# Fitting a nanobody to a nucleotidyltransferase domain

Burying a nonpolar side chain at a protein interface is usually favorable, but burying a charge without a partner is costly. The site considered here poses both problems at once, because its helices, strands and loops mix greasy residues with charged ones.

The target is a polymerase beta nucleotidyltransferase domain-containing protein from Bacillaceae, possibly just one domain of it. The binder is a 117-residue nanobody. Every structure and outcome below is computed, and none has been confirmed by experiment.

Target sequence: MDTKEVEKLVEQYAEQVIQEFPAELIVLFGSYAKGSAHKHSDIDVAVVVKHIEGDYLQSITRLFRIGEDVHVLIEPVLVGKDEYRGGFLEEIIKTGKVIYRRDRASA

Starting nanobody: DVQLVESGGGVVQPGGSLRLSCVASGYGVIIAYAGWYRQAPGKEREKVAHIHFNGNTNYADSAKGRFTISRDESKNTVYLQMNSLRPEDTAAYYCRALIERTERLYWGQGTLVTVSS

Co-folded model of the target and the binder:
Amino acid sequence: MDTKEVEKLVEQYAEQVIQEFPAELIVLFGSYAKGSAHKHSDIDVAVVVKHIEGDYLQSITRLFRIGEDVHVLIEPVLVGKDEYRGGFLEEIIKTGKVIYRRDRASA
Amino acid sequence: DVQLVESGGGVVQPGGSLRLSCVASGYGVIIAYAGWYRQAPGKEREKVAHIHFNGNTNYADSAKGRFTISRDESKNTVYLQMNSLRPEDTAAYYCRALIERTERLYWGQGTLVTVSS
Repeated sequence: MDTKEVEKLVEQYAEQVIQEFPAELIVLFGSYAKGSAHKHSDIDVAVVVKHIEGDYLQSITRLFRIGEDVHVLIEPVLVGKDEYRGGFLEEIIKTGKVIYRRDRASA
Repeated sequence: DVQLVESGGGVVQPGGSLRLSCVASGYGVIIAYAGWYRQAPGKEREKVAHIHFNGNTNYADSAKGRFTISRDESKNTVYLQMNSLRPEDTAAYYCRALIERTERLYWGQGTLVTVSS
């Protein structure tokens, strides 16, 4: 898949995710965002929320299930800004492509 | 730091079996998701199978019916049981896992599987 196809898949994924999760950002990162991807590379997607509600393991499992309905190569991570520990969020913002951003009007 | 270490690779004859292990090390590690990938010489890396924390699994068409992914929570270990091995299964096999505490995806260093007569 080329980068344009991947971006469309992540847009479709984001549309499904925001129906179930209070995502503030959804970011394509990893090899597709850096331009180093090949045709079998995973599609790395960060789902960023303010705060992770409920069971983290159940939530990430659901995010993988949603991804499977869009494309099997989608590999999500769930990042809670309130629970955030370390430099991962800064790295994906620096190197990734924002596919979805919650605007202030939807709050 | 969290590390993933694969083991169990080796040389086997066609029709043979191998069991790969991927051990996650570090304090407080819980594997939320894990997958096995492989890369044959001159080819791109491909997913073989994955397993979620809740036990749900998925397999590539090339692996269905021959390979089984499983886990042992008490050992922070994910396994790939490979049966009926063929020369085309020759590859470096890599573990990838999402660790709950760190919220990050990690790769192992790989273990080599060679299937030859």

Numbering runs sequentially along each chain and follows no antibody scheme. Mutations are always in the binder, and each variant is built on and compared with the baseline, the best design so far. The first baseline is the starting nanobody, which cannot be placed on the target with confidence.

## Leu98Trp and Glu103Asn

After Leu98Trp and Glu103Asn, does the binder bind the target more or less avidly?

Prediction: Less avidly, it seems. These CDR3 mutations add a bulky ring and remove a negative charge. The binder's position is uncertain before and after, so no contact explains the decline, and both are discarded.

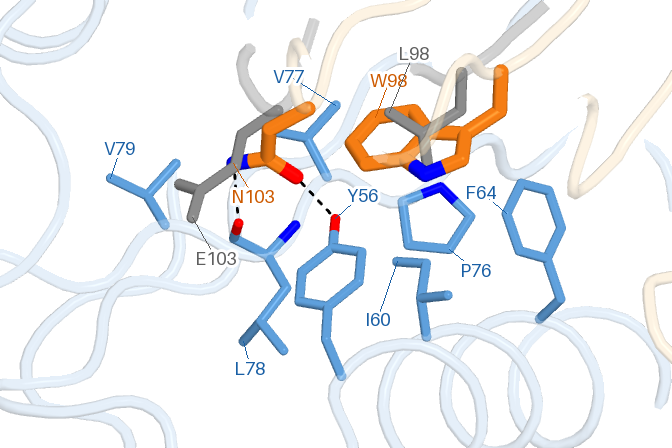
Leu98Trp and Glu103Asn are shown with target Tyr56, Ile60 and Phe64; in the close-ups, old side chains are gray, new ones orange and target residues blue. In every panel, a dashed line is a polar contact in that particular model; a bond that most other predictions lack is treated as absent in the text.

## Arg104Val

Relative to the baseline, is the Arg104Val variant a tighter or a looser binder?

Prediction: Looser. A long, positive CDR3 side chain becomes short and nonpolar. No dependable pose emerges to show why this hurts, and the binder keeps Arg104.

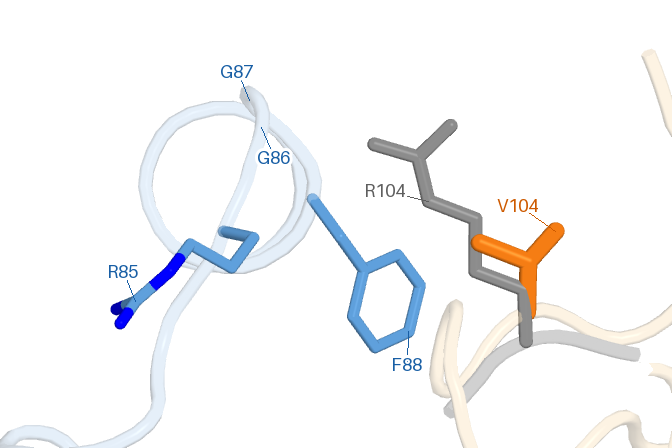
Arg104Val is shown with target Arg85, Gly86, Gly87 and Phe88.

## Ala32Phe

Does Ala32Phe compromise binding?

Prediction: Yes, binding is compromised. An aromatic ring in CDR1 offers more nonpolar surface than a methyl group, but the binder still finds no settled position. The mutation is dropped.

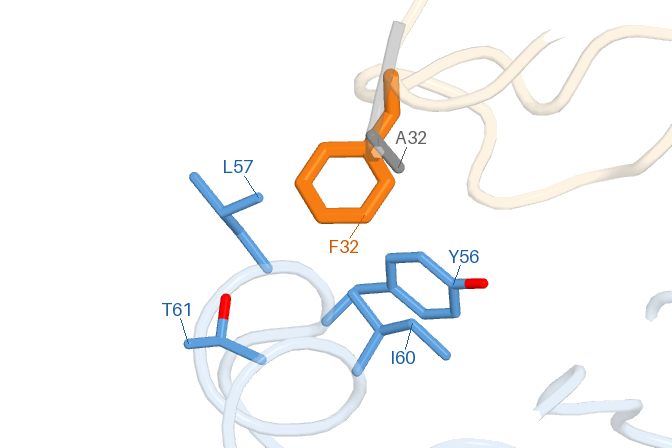
Ala32Phe is shown with target Tyr56, Leu57, Ile60 and Thr61.

## Ala32Tyr

Does Ala32Tyr improve recognition of the target?

Prediction: No, recognition worsens. Tyrosine brings a similar ring plus a hydroxyl that can hydrogen bond, yet the placement remains unreliable. The baseline stands.

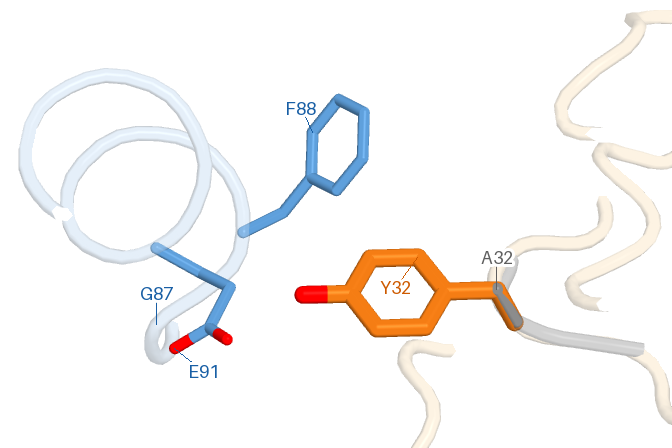
Ala32Tyr is shown with target Gly87, Phe88 and Glu91, the old binder laid onto the new pose.

## Ala32Met

If we swap in Ala32Met, does the binder hold onto the target any differently?

Prediction: Yes, its hold weakens. Flexible methionine also leaves the pose unresolved, and alanine stays. All three larger side chains do worse, which suggests limited room at position 32, though there are no trustworthy contacts to confirm it.

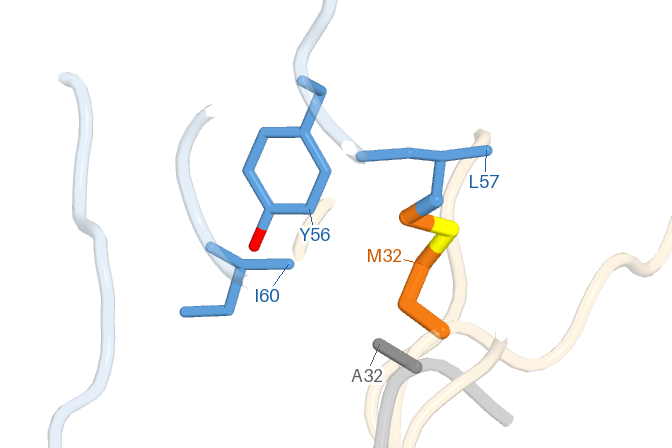
Ala32Met is shown with target Tyr56, Leu57 and Ile60.

## Tyr33Lys and Arg101Tyr

What happens to binding with Tyr33Lys and Arg101Tyr?

Prediction: It likely goes down. CDR1 trades a ring for a positive charge, while CDR3 does the reverse. With no credible complex to inspect, the loss cannot be assigned to either mutation. Neither is kept.

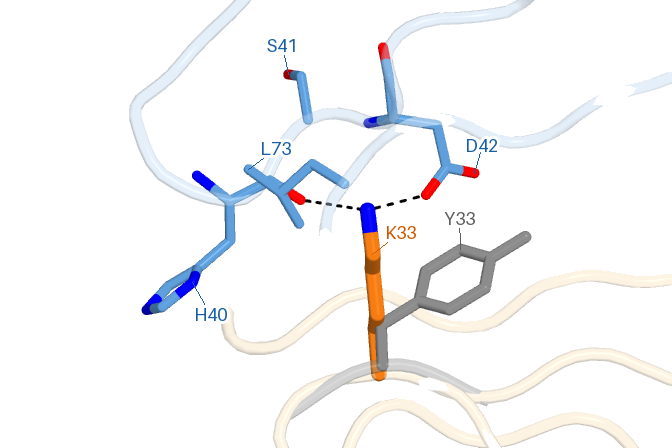
Tyr33Lys is shown with target His40, Ser41, Asp42 and Leu73, the old binder laid onto the new pose.

## Asn54Tyr and Arg96Tyr

After Asn54Tyr and Arg96Tyr, is binding more or less avid?

Prediction: Less avid, apparently. Rings replace an amide in CDR2 and a positive charge in CDR3. The docking stays ambiguous and offers no explanation, and the pair is set aside.

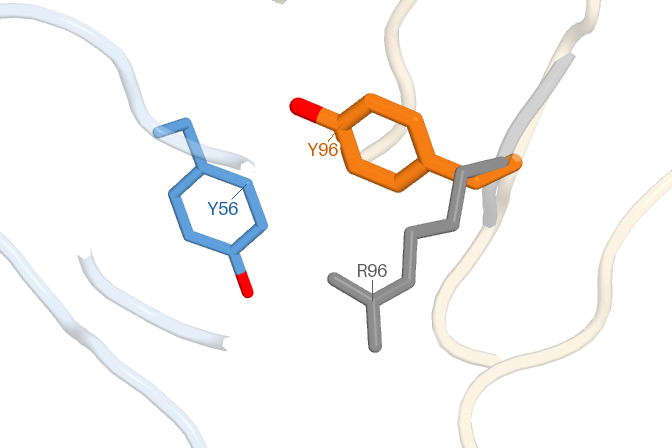
Arg96Tyr is shown with target Tyr56, the old binder laid onto the new pose.

## Arg96Thr

Is the Arg96Thr variant a tighter or a looser binder than the baseline?

Prediction: Looser. There is again no firm pose. Both variants lacking the binder's Arg96 have done worse, hinting that its charge or reach matters, and arginine remains.

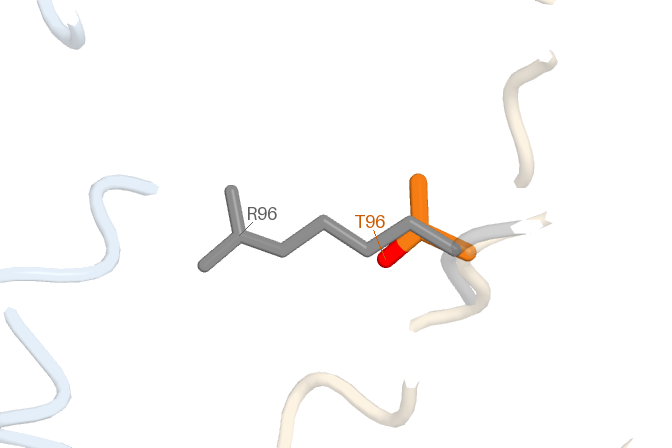
Arg96Thr is shown with the old binder laid onto the new pose and no target residue close enough to draw.

## Phe53Tyr

Does Phe53Tyr compromise binding?

Prediction: It doesn't; it strengthens it. The binder now adopts a confident pose, with Tyr53 of CDR2 resting against Leu57 on a target helix.

An aromatic ring suits a leucine neighbor, but phenylalanine has one too, so this contact does not explain why a hydroxyl helps. Perhaps the more polar tip is better suited to a partly exposed position. This variant becomes the baseline.

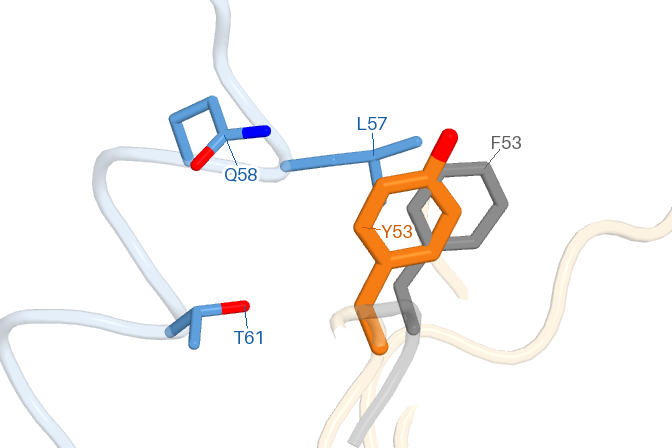
Phe53Tyr is shown with target Leu57, Gln58 and Thr61.

## Asn56Gly and Leu105Tyr

Do Asn56Gly and Leu105Tyr together improve recognition?

Prediction: Yes, recognition improves. In CDR2, Asn56 only grazes target Arg65, and Gly56 makes no lasting contact. In CDR3, Leu105 lies against target Val77, whereas Tyr105 also reaches target Phe64 and Glu75 and hydrogen bonds to the backbone of Pro76.

Elsewhere, binder Asn58 gains packing on target Val72, while binder His50 and His52 lose packing on target Glu68 and Thr61, respectively. Tyrosine plausibly suits a spot that offers both nonpolar surface and a backbone partner, but this variant cannot divide the credit between the mutations. Both are carried forward.

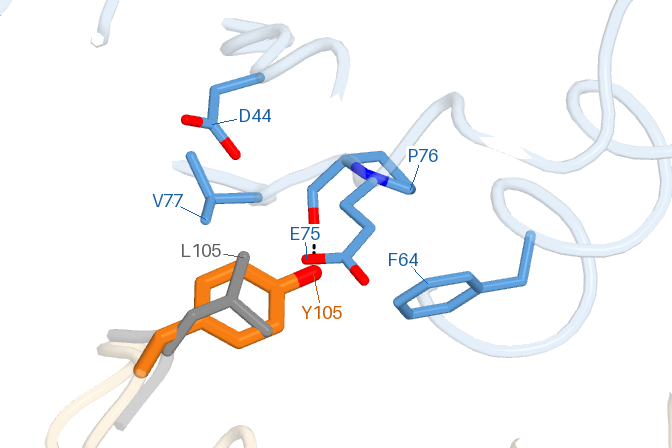
Leu105Tyr is shown with target Phe64, Glu75, Pro76 and Val77.

## Asn54Asp

If we swap in Asn54Asp, does the binder's hold change?

Prediction: Yes, it holds on better. Like asparagine, Asp54 in CDR2 packs against target Thr61, and it adds a salt bridge to Arg65 on the same helix.

The side chains are nearly identical in shape, so the new charge pairing is the likely benefit. The gain comes even though binder Tyr33 loses a hydrogen bond to target Glu75 and binder Arg96 loses a salt bridge to target Asp44. Asp54 joins the baseline.

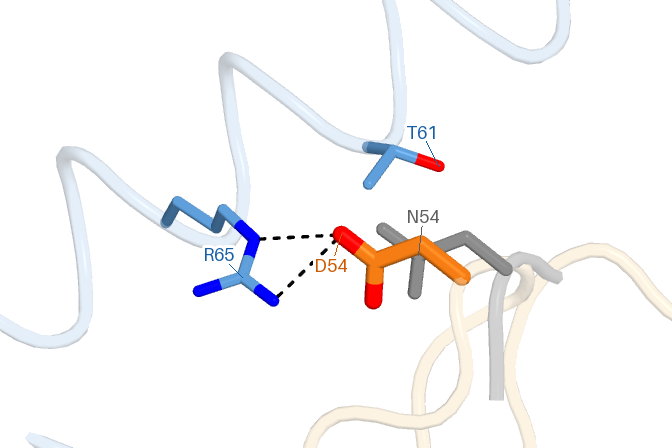
Asn54Asp is shown with target Thr61 and Arg65.

## Leu98Ile

What happens to binding in the Leu98Ile variant?

Prediction: It likely drops sharply. Either isomer sits against target Ile60 and Phe64, so the local contacts do not explain the loss. Farther away, two framework hydrogen bonds disappear: binder Tyr37 to target Asp42, and binder Glu44 to target His38.

Isoleucine branches closer to the backbone, which may reshape CDR3 or tilt the binder. Equal size and greasiness do not guarantee an equal fit, and Leu98 stays.

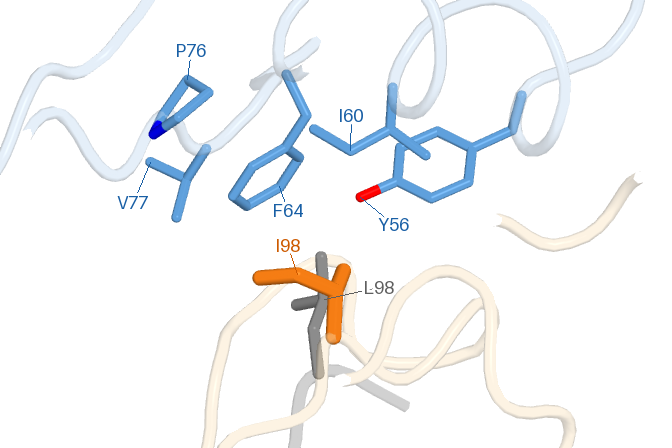
Leu98Ile is shown with target Tyr56, Ile60, Phe64, Pro76 and Val77.

## Glu100Tyr and Glu103Thr

After Glu100Tyr and Glu103Thr, does the binder bind more or less avidly?

Prediction: Less avidly, it seems. Both CDR3 positions keep their partners: 100 touches target Tyr56 and Leu57, and 103 touches target Tyr56. Over in CDR2, however, Asp54 slips off target Thr61 and Asn58 off target Val72.

Glutamate can pack through its carbon stem while leaving its charge in water, so nonpolar neighbors need not call for a neutral replacement. Which mutation does the harm is unclear, and both glutamates are retained.

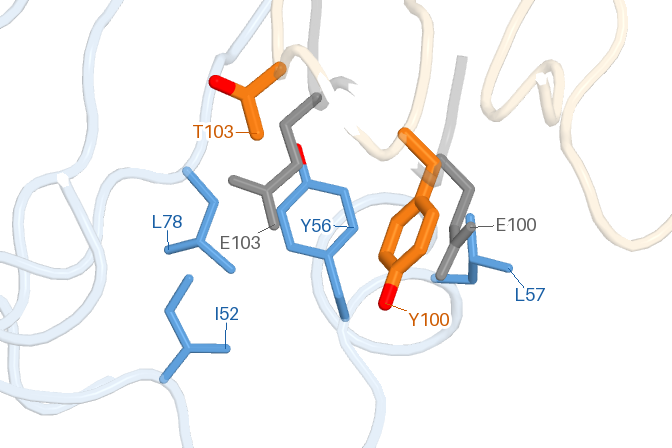
Glu100Tyr and Glu103Thr are shown with target Ile52, Tyr56, Leu57 and Leu78.

## Tyr33Asn

Relative to the baseline, is the Tyr33Asn variant tighter or looser?

Prediction: Much looser. In the baseline, Tyr33 of CDR1 packs against target Phe64. With asparagine, the binder can no longer be placed reliably at all.

A short, polar amide probably cannot replace ring-to-ring packing, a reading consistent with the earlier decline of the pair containing Lys33. Tyr33 is kept.

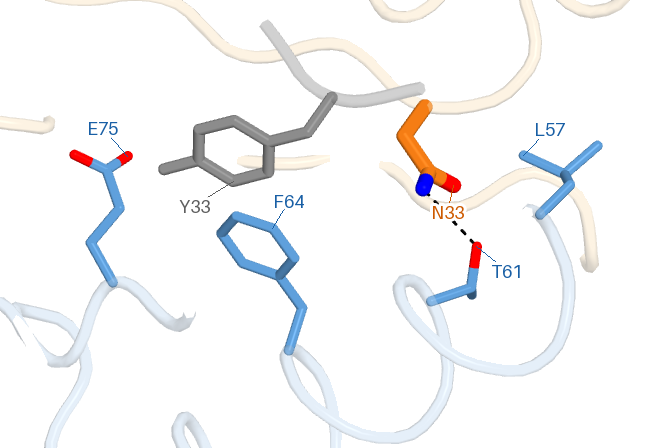
Tyr33Asn is shown with target Leu57, Thr61, Phe64 and Glu75.

## Tyr33Phe and Asp54Tyr

Do Tyr33Phe and Asp54Tyr compromise binding?

Prediction: No, binding is about the same. Binder Phe33 preserves the contact with target Phe64 and also touches Glu75. Binder Tyr54 gives up the salt bridge to target Arg65 but packs against Gln58 as well as Thr61. Binder Arg96 regains its bridge to target Asp44, while binder Tyr37 loses its hydrogen bond to target Asp42.

The ring seems to matter more than the hydroxyl at position 33, and the salt bridge at 54 appears replaceable. Opposing effects could be cancelling, though. The baseline is unchanged.

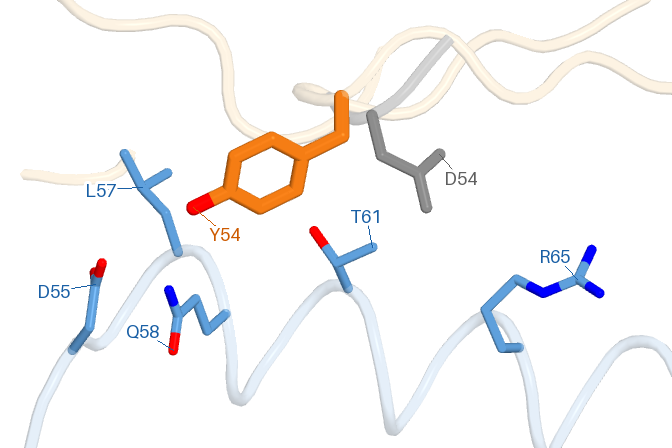
Asp54Tyr is shown with target Leu57, Gln58, Thr61 and Arg65.

## Gly56Asn

Does Gly56Asn improve recognition of the target?

Prediction: No, recognition worsens. Gly56 hardly reaches target Arg65, whereas the restored asparagine packs against it, and binder Arg96 recovers its salt bridge to target Asp44.

These added contacts do not account for a decline. Glycine may permit a better CDR2 turn or leave room for the target's arginine. This reversal isolates one half of the earlier double mutation and supports keeping Gly56.

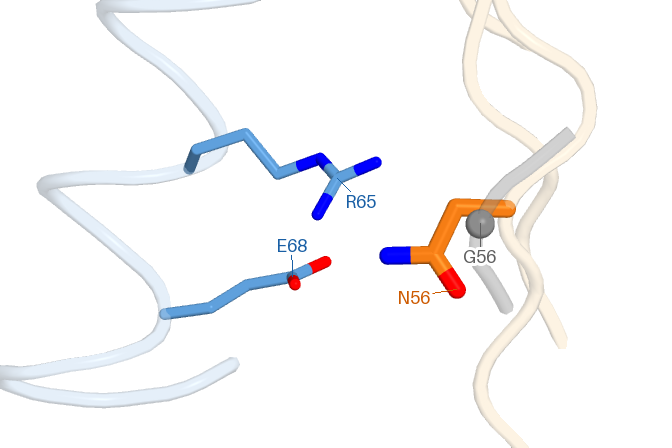
Gly56Asn is shown with target Arg65 and Glu68.

## Arg96Phe and Glu100Leu

If we swap in Arg96Phe and Glu100Leu, does the binder hold on any differently?

Prediction: Yes, it loses much of its hold. In the baseline, binder Arg96 forms a salt bridge with Glu75 on a target strand, and binder Glu100 lies against target Tyr56 and Leu57. With both made nonpolar, the pose becomes uncertain.

Leaving the target's Glu75 without its positive partner is a plausible cause, and every variant that replaces Arg96 does worse. Leu100 may contribute too, and neither mutation is adopted.

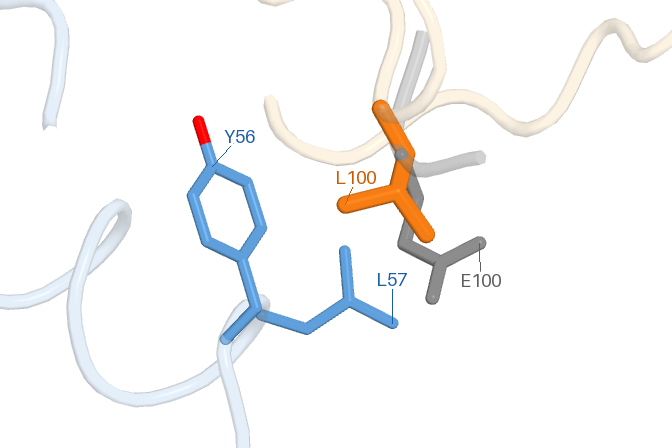
Glu100Leu is shown with target Tyr56 and Leu57.

## His52Leu

What happens to binding in the His52Leu variant?

Prediction: It likely goes up substantially. His52 in CDR2 packs against target Phe64 and Glu68 and hydrogen bonds to the latter. Leu52 gives up Glu68, keeps Phe64 and now touches target Arg65.

Leucine probably fits the phenyl ring and the arginine's carbon stem better than polar histidine does. A hydrogen bond can be worth little when its partners must shed water to form it. Leu52 enters the baseline.

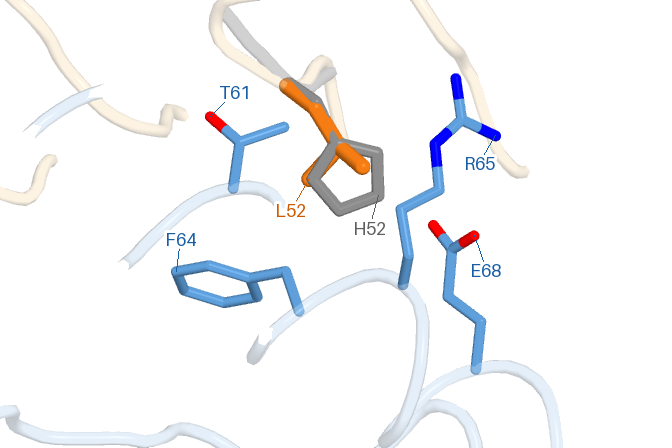
His52Leu is shown with target Thr61, Phe64, Arg65 and Glu68.

## Asn58Asp

After Asn58Asp, does the binder bind more or less avidly?

Prediction: Less avidly, it seems. Both versions of this CDR2 residue touch Val72 in a target loop. New salt bridges link binder Lys47 to target Glu75 and binder Arg96 to target Asp42 and Asp44, while Arg96 loses its packing on Glu75.

The extra bridges bring no net benefit. Unlike Asp54, Asp58 gains no positive partner, and a charge beside valine may be costly. Asn58 stays.

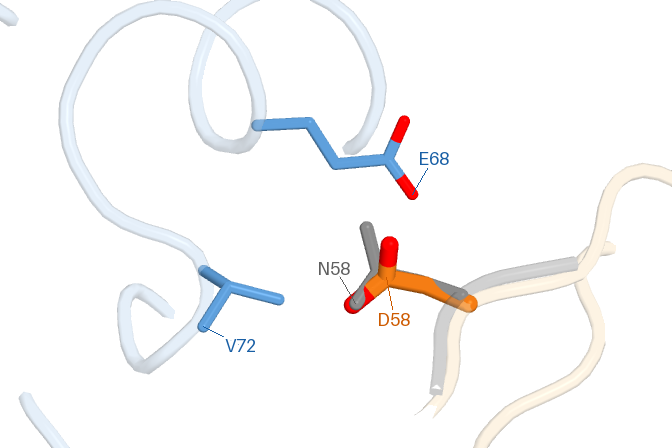
Asn58Asp is shown with target Glu68 and Val72.

## The final design

The best design overall is the His52Leu variant, which also carries Phe53Tyr, Asn54Asp, Asn56Gly and Leu105Tyr. It has a confidently modelled interface and is predicted to bind far better than the starting nanobody.

Final sequence: DVQLVESGGGVVQPGGSLRLSCVASGYGVIIAYAGWYRQAPGKEREKVAHILYDGGTNYADSAKGRFTISRDESKNTVYLQMNSLRPEDTAAYYCRALIERTERYYWGQGTLVTVSS

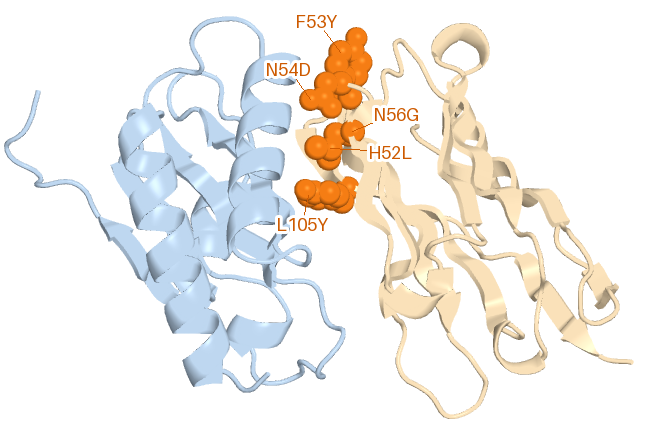
The whole final complex is shown with the target pale blue, the binder pale orange and the side chains that differ from the start as orange spheres.

## What this target wants

The predictions favor nonpolar cover for the target's helical face, especially Phe64. The binder surrounds that ring with an aromatic residue at 33, leucines at 52 and 98, and tyrosine at 105, which also bonds to the backbone of target Pro76. Binder Ile30, Tyr53, Glu100 and Glu103 cover the stretch at target Tyr56 and Leu57.

Around this core, the predictions favor charges with partners: binder Arg96 with target Glu75, and binder Asp54 with target Arg65, though the latter pairing may be replaceable. They prefer glycine at binder position 56 and neutral asparagine at 58. In the modelled complex, binder Tyr37, Glu44, Lys47 and His50 add hydrogen bonds to target Asp42 and Glu75, His38, the Val72 backbone and Glu68, respectively.

They disfavor enlarging binder Ala32, removing the ring at 33, putting isoleucine at 98, or stripping charges from CDR3, although most of that last evidence comes from paired mutations. Against this target, well-matched shape and chemistry appear to count for more than simply adding hydrogen bonds or salt bridges.